# Tracing side-chain replacements in a nanobody against a HipA-domain protein

The target is a HipA N-terminal subdomain 1 domain-containing protein from the FCB group.

Target sequence: MISISTLKKILSRQDGREQLRTPKHEEANLRLQYRKLDVGYLSLYDGKWHFEYTDDFRCQTNVCPLIDFPHTDKPYESEVLWPFFAIRIPGLGQPAVQRVIREENLDKHNEAQLLKRFGKMTIANPFILTPISQE

Starting nanobody, numbered sequentially rather than by an antibody scheme: EVQLVESGGGLVQAGGSLRLSCAASGFTLDDANVDWYRQAPGKQRVVVASILSNDNTDYSNSVKGRFTISRDNAKNTVYLQMNSLKPEDTAVYYCAAIDLELFSEANFEYWGQGTQVTVSS

Computed backbone of the complex, before any changes:
Amino acid sequence: MISISTLKKILSRQDGREQLRTPKHEEANLRLQYRKLDVGYLSLYDGKWHFEYTDDFRCQTNVCPLIDFPHTDKPYESEVLWPFFAIRIPGLGQPAVQRVIREENLDKHNEAQLLKRFGKMTIANPFILTPISQE
Amino acid sequence: EVQLVESGGGLVQAGGSLRLSCAASGFTLDDANVDWYRQAPGKQRVVVASILSNDNTDYSNSVKGRFTISRDNAKNTVYLQMNSLKPEDTAVYYCAAIDLELFSEANFEYWGQGTQVTVSS
């Protein structure tokens, strides 16, 4: 059973996320992997997030499509980052996270920068998200 | 002890070349994703080259055609060959690695300490 105290800790760890913005003029490209399988590409351009599966993913049956992306043969786009990716951004109130933001000169309001830096791994699922083409 | 150690940085004239090395100990790079990052003073740390565990490579637009990432599994080392260097390539370069074959256990991202590259005009 999750106590009220534990729930408050979970909610406070997500503190600061409501101030995140999808940058309108920034581009980002990331590759999603499961083990050695290239699963899909997450991109930011024109102020919108885009996701599509790879041909390699479409040609295999061992790994099921993601809940957010049930059709493997179409591109997706959204003004809001999908939960599958958004959960990878840690709570910004954590001292270790704040130190990294300061040392690496990140913008704490920039969803794309934070996803690229902190979103490679999550305890929520076994997928790896690797930034590509950053600059 | 698990370590990544960068080497090969230094001072070089514009138009010159350097080869950076990222040597791993305590784990193998055979099944790792390895990225080269750089950070210039006052700038964001950014990835410039990647070699994935399936040997696919990727480069930032600013270095494509000039930099080449490669893996030597026999030496447990990843290289960044940097040609046609420009003053704007001046930065501390870091390697980072994730071992994907241990993904079902707690996977860790390992970072080197960085190596300085300075390109003079």

All structures and binding changes here are computed predictions, not measurements.

## Trial 1

The binder receives Asn33→Lys, Asn56→Lys and Asp58→Trp. The asparagines hydrogen-bond to target Gln33 and Asp38 respectively, while Asp58 touches target Ile132 and bonds to the Ser133 backbone. The variant ranks far worse than the starting design, which remains the incumbent. No reliable pose emerges, so the cause is unclear.

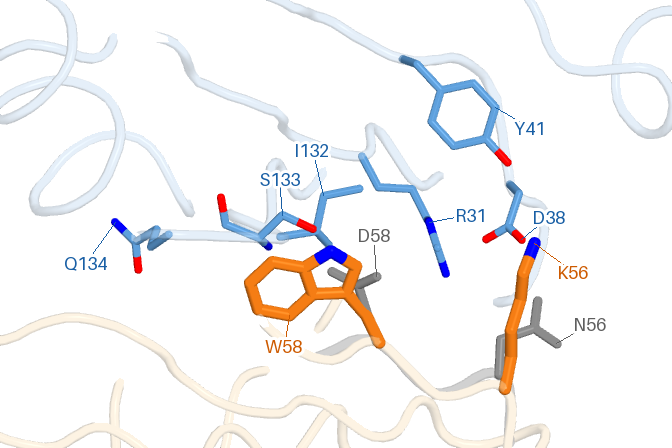
Asp58→Trp and Asn56→Lys overlaid on the earlier pose near target Asp38, Ile132 and Ser133, with old side chains gray, new ones orange and target residues blue. Only one of the repeated predictions is pictured each time, with dashes for its possible hydrogen bonds; a bond that most other predictions lack is treated as absent in the text.

## Trial 2

The replacements are Asn56→Arg, Leu100→Met and Ser104→Asp. Asn56 bonds to target Asp38, Leu100 in CDR3 rests on target Ile128, and Ser104 has no stable partner. The modelled interaction gets stronger, making this the incumbent. Arg56 forms a salt bridge with target Asp38, despite the nearby positive Arg31, and Met100 reaches target Gln33 as well as Ile128. Either gain could contribute; Asp104 remains unengaged.

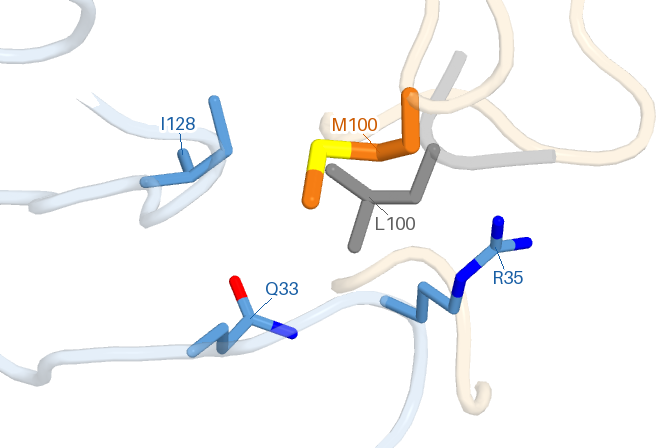
Leu100→Met beside target Gln33, Arg35 and Ile128.

## Trial 3

Ser53→Val changes a CDR2 residue that only grazes target Gln33, Arg35 and Lys36. It ranks better and is kept. Valine packs against target Lys36, probably exploiting the lysine's hydrocarbon stem, although binder Asp35 loses its salt bridge to target Lys120.

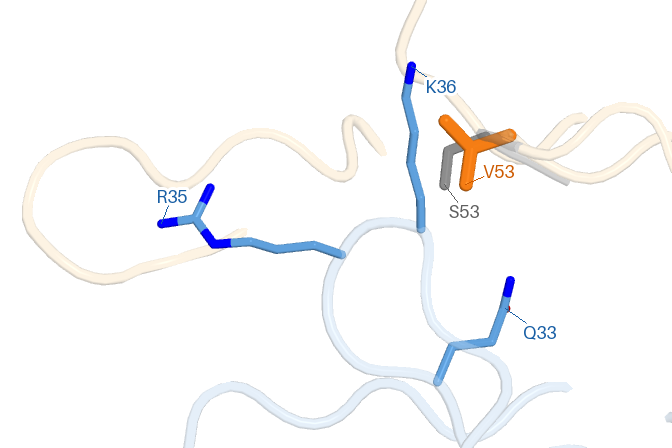
Ser53→Val beside target Gln33, Arg35 and Lys36.

## Trial 4

Asp35→Ser, Val53→Leu and Arg56→Ser come together. Asp35 brushes target Lys120, Val53 lies against target Lys36, and Arg56 pairs with target Asp38 and Asp56. The modelled interaction gets much weaker. Ser35 grazes target Thr130, Leu53 contacts target Arg35 and Lys36, and Ser56 hydrogen-bonds to target Arg31. Losing the arginine's salt bridges is a plausible cause, though not an isolated one.

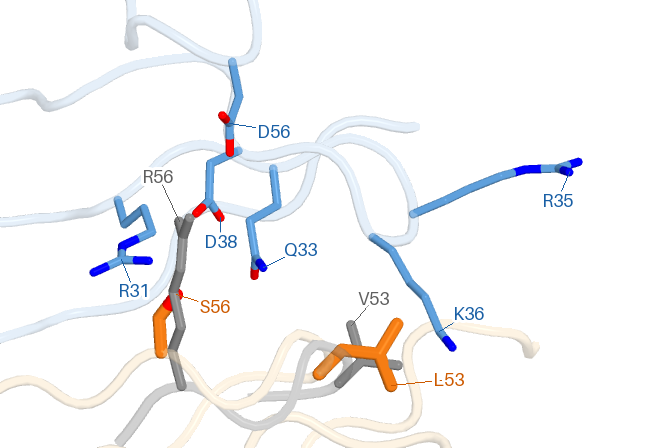
Val53→Leu and Arg56→Ser near target Arg31, Arg35, Lys36, Asp38 and Asp56.

## Trial 5

Leu52→Thr shortens a CDR2 side chain lying against target Arg31. The variant ranks worse, so leucine stays. Threonine still touches that arginine, but contacts rearrange elsewhere: binder Asp35 regains target Lys120, while binder Asn54 loses its hydrogen bond to target Asp38 and CDR3 loses some packing. These indirect losses may outweigh the gains.

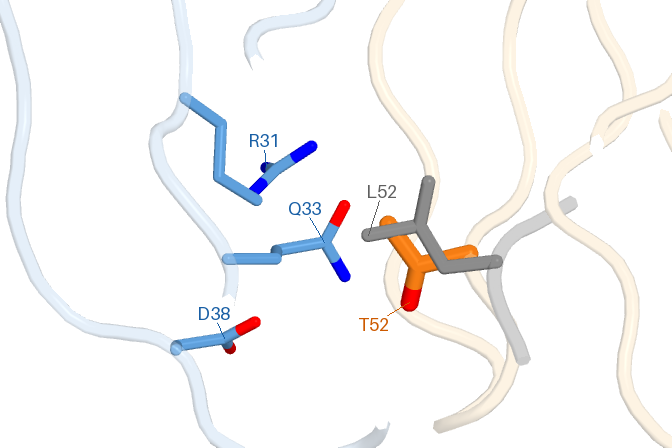
Leu52→Thr beside target Arg31, Gln33 and Asp38.

## Trial 6

This trial combines Asp31→Phe, Asn33→Asp and Glu101→Pro. Asp31 skims target Lys36, Asn33 bonds to target Gln33, and Glu101 forms a salt bridge with target Arg35. The result ranks far worse and cannot be placed confidently on the target. Proline removes a charge and constrains the loop, which may hurt, but either CDR1 replacement could also be responsible.

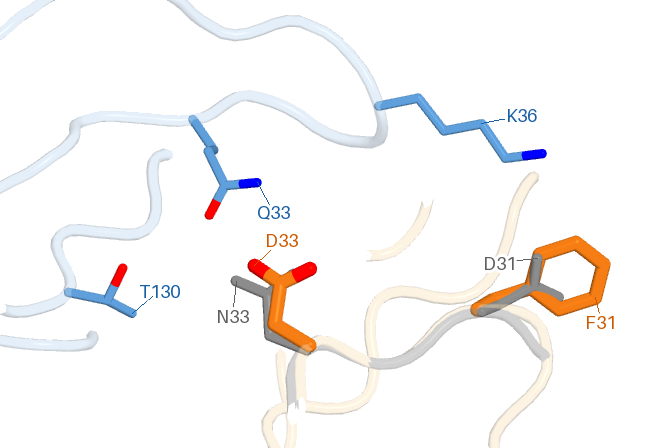
Asn33→Asp and Asp31→Phe overlaid on the earlier pose near target Gln33, Lys36 and Thr130.

## Trial 7

Next come Tyr59→Ser, Leu102→Arg and Phe108→Lys. Leu102 packs against target Arg35 and Pro126, while the two aromatics merely brush target Ser133 and Met121 respectively. The variant ranks better and becomes the incumbent. Ser59 and Lys108 remain marginal, and Arg102 has no lasting contact. The benefit may be indirect, since binder Ser60 now meets target Gln134 and binder Phe103 meets target Pro126.

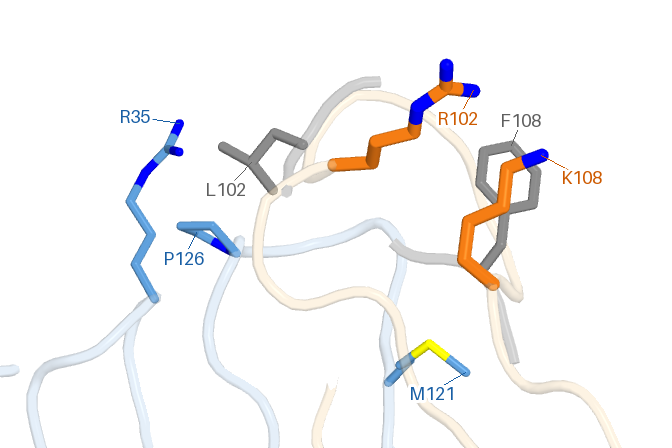
Leu102→Arg and Phe108→Lys near target Arg35, Met121 and Pro126.

## Trial 8

Ser50→Tyr, Asp58→Pro and Ser59→Thr all alter CDR2. Both serines graze target Ser133, whose backbone hydrogen-bonds to Asp58. The modelled interaction gets much weaker. Tyr50 reaches target Ile132, Pro58 only skims target Arg31, and Thr59 has no stable partner. The pose shifts, and binder Arg45 loses its salt bridge to target Glu104. Added bulk or the lost backbone bond may drive this.

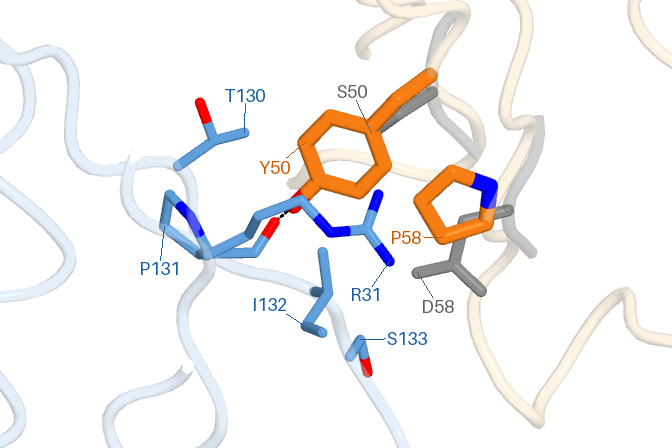
Asp58→Pro and Ser50→Tyr near target Arg31, Ile132 and Ser133.

## Trial 9

The binder takes Val53→Asp, Arg56→Asn and Glu109→Tyr. Val53 packs against target Lys36, Arg56 pairs with target Asp38 and Asp56, and Glu109 pairs with target Lys120. This ranks far worse than the incumbent, with no dependable pose. Removing hydrophobic packing and two charged partners at once probably costs too much.

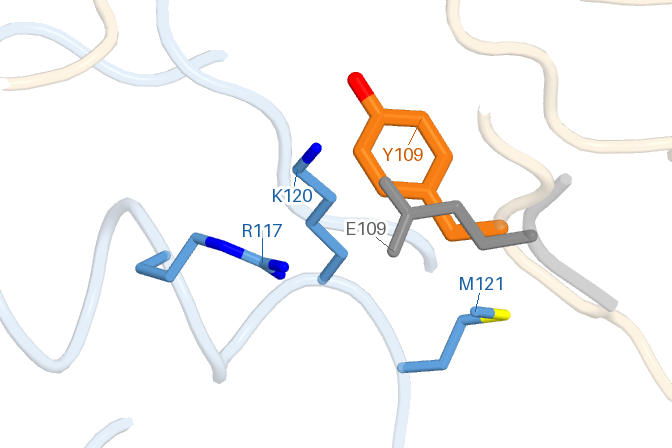
Glu109→Tyr overlaid on the earlier pose near target Arg117, Lys120 and Met121.

## Trial 10

Met100→Trp enlarges the side chain resting on target Gln33 and Ile128. The modelled interaction becomes much weaker. Tryptophan keeps both partners and adds target Tyr34 and Arg35, so the contacts alone do not explain the drop. A rigid double ring may fit this strand surface less comfortably than flexible methionine.

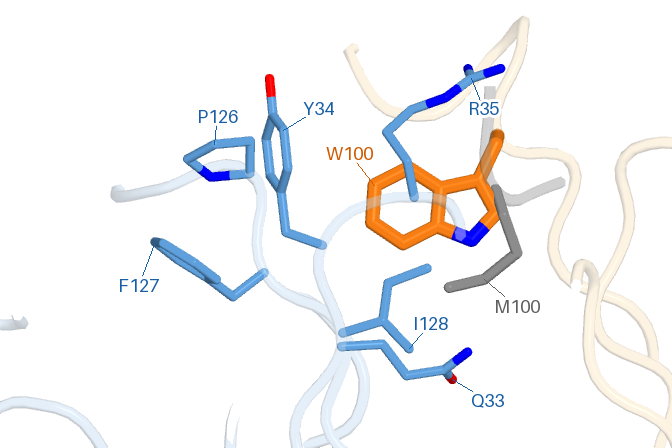
Met100→Trp among target Gln33, Tyr34, Arg35 and Ile128.

## Trial 11

Leu29→Val and Phe103→Val accompany a repeat of Leu52→Thr. Leu29 has no stable contact, Phe103 rests on target Pro126, and Leu52 on target Arg31. The combination ranks better and is carried forward. Val103 spans target Pro126 and Ile128, Thr52 keeps its partner, and Val29 stays unengaged.

The pose shifts, giving binder Asp31 and Asp35 salt bridges to target Lys36 and Lys120 respectively, while binder Arg45 releases target Glu104. Because Leu52→Thr alone ranks worse in trial 5, the other replacements probably offset it or change its setting.

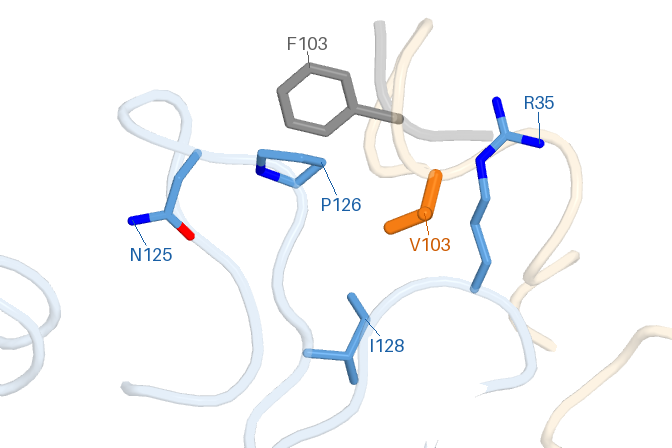
Phe103→Val near target Arg35, Pro126 and Ile128.

## Trial 12

The replacements are Val53→Tyr, Met100→Asp and Asn107→Tyr. Val53 touches target Lys36, and Met100 covers target Gln33, Arg35 and Ile128. Asn107 meets target Met121 and hydrogen-bonds to the Thr122 backbone. The variant ranks far worse, and its pose is uncertain. A charge beside hydrophobic Ile128 could be costly, as could either bulky ring.

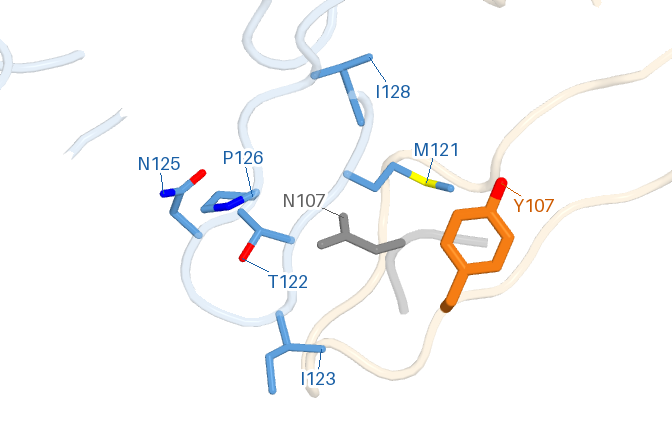
Asn107→Tyr overlaid on the earlier pose near target Met121, Thr122 and Pro126.

## Trial 13

Thr52→Leu joins Asp58→Glu and Asp104→Asn. Thr52 touches target Arg31, and Asp58 bonds to the target's Ser133 backbone. Asp104 now hydrogen-bonds to target Tyr34, pairs with Arg35 and touches Pro126. The modelled interaction gets weaker. Leu52 retains target Arg31, Glu58 trades the backbone bond for a salt bridge to that arginine, and Asn104 disengages. Binder Asp31 and Asp35 also lose their salt bridges, which may contribute.

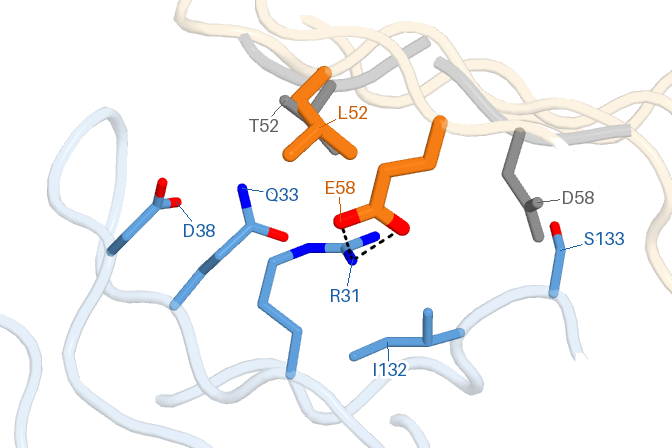
Asp58→Glu and Thr52→Leu near target Arg31, Ile132 and Ser133.

## Trial 14

This variant carries Asp30→Glu, Met100→Phe and Val103→Phe. Asp30 skims target Lys36, Met100 covers target Gln33, Arg35 and Ile128, and Val103 spans target Pro126 and Ile128. It ranks far worse. In a shifted pose, Phe100 keeps the same partners, but Glu30 and Phe103 find none. As in trial 10, a ring at position 100 may fit poorly, although here it is not tested alone.

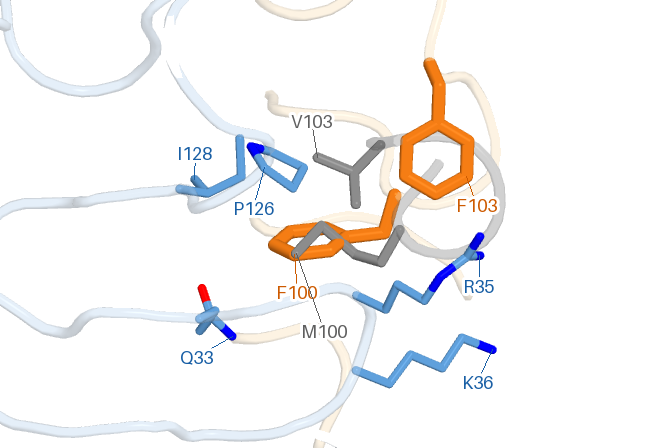
Met100→Phe and Val103→Phe near target Gln33, Arg35, Pro126 and Ile128.

## Trial 15

Asp104→Asn, on its own, neutralizes the residue contacting target Tyr34, Arg35 and Pro126. The ranking is essentially unchanged, and the incumbent stays. Asparagine only brushes target Arg35 and Pro126, suggesting that aspartate's bonds bring little net benefit, perhaps because water competes for them. This points to the other two replacements as the likelier problem in trial 13.

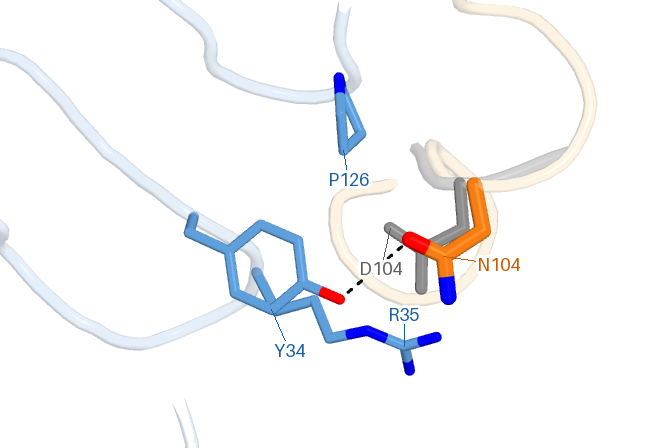
Asp104→Asn beside target Tyr34, Arg35 and Pro126.

## Trial 16

Asp104→Thr puts a branched, neutral side chain where aspartate meets target Tyr34, Arg35 and Pro126. The modelled interaction holds about level, and aspartate is retained. Threonine merely grazes target Pro126, again implying that these contacts are dispensable.

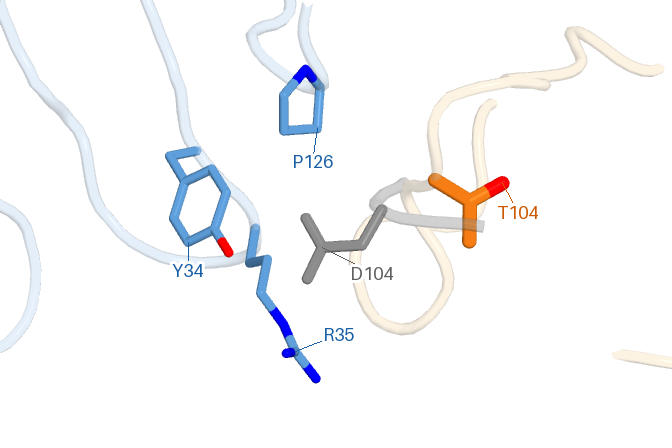
Asp104→Thr beside target Tyr34, Arg35 and Pro126.

## Trial 17

The binder receives Asn33→Leu, Ser59→Phe and Asn107→Arg. Asn33 bonds to target Gln33, Ser59 brushes target Ser133, and Asn107 engages target Met121 and the Thr122 backbone. The variant ranks worse and is dropped. Leu33 skims target Ile128 and Thr130, Phe59 stays marginal, and Arg107 lies against target Pro126. Losing both asparagines' hydrogen bonds is a likely reason.

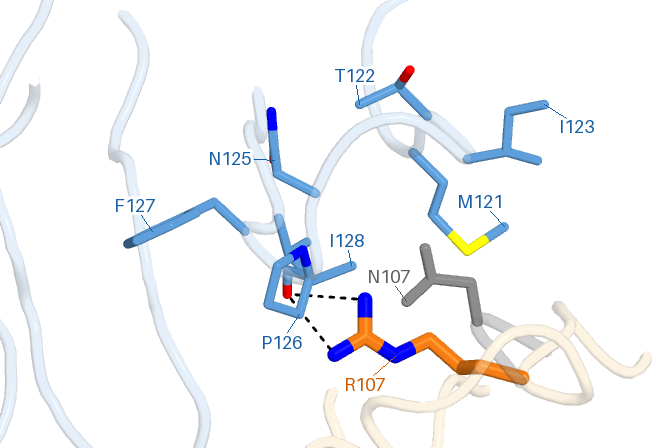
Asn107→Arg near target Met121, Thr122 and Pro126.

## The resulting design and what the target wants

The best design is the incumbent from trial 11, which ranks far better than the start and has a confidently predicted interface. It carries Leu29→Val, Leu52→Thr, Ser53→Val, Asn56→Arg, Tyr59→Ser, Leu100→Met, Leu102→Arg, Phe103→Val, Ser104→Asp and Phe108→Lys.

Final sequence: EVQLVESGGGLVQAGGSLRLSCAASGFTVDDANVDWYRQAPGKQRVVVASITVNDRTDSSNSVKGRFTISRDNAKNTVYLQMNSLKPEDTAVYYCAAIDMERVDEANKEYWGQGTQVTVSS

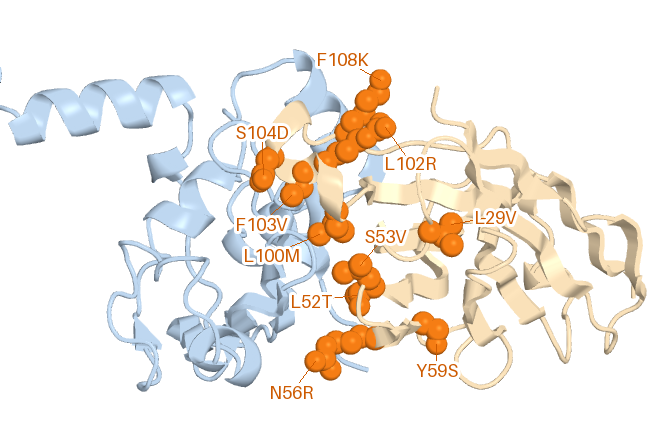
The final complex, with the target pale blue, the binder pale orange and side chains that differ from the start as orange spheres.

The predictions favor modest hydrophobic side chains at the binder's packing positions: valine at 53 against target Lys36, flexible methionine at 100 across target Gln33, Arg35 and Ile128, and Ile98 and Val103 also meeting that isoleucine. Of these, only Val53 and Met100 have support from single replacements.

Around them, the favored design matches charges. Binder Asp31 pairs with target Lys36, Glu101 with target Arg35, Asp35 and Glu109 with target Lys120, and Arg56 with target Asp38. Short polar residues at binder positions 33, 54, 58 and 107 supply hydrogen bonds, while position 104 tolerates neutral asparagine or threonine.

The predictions disfavor tryptophan at binder position 100. With less certainty, because the replacements come in groups, they also discourage phenylalanine or aspartate there, larger or charged residues at 53, and giving up Asn33, Arg56, Asp58 or Asn107.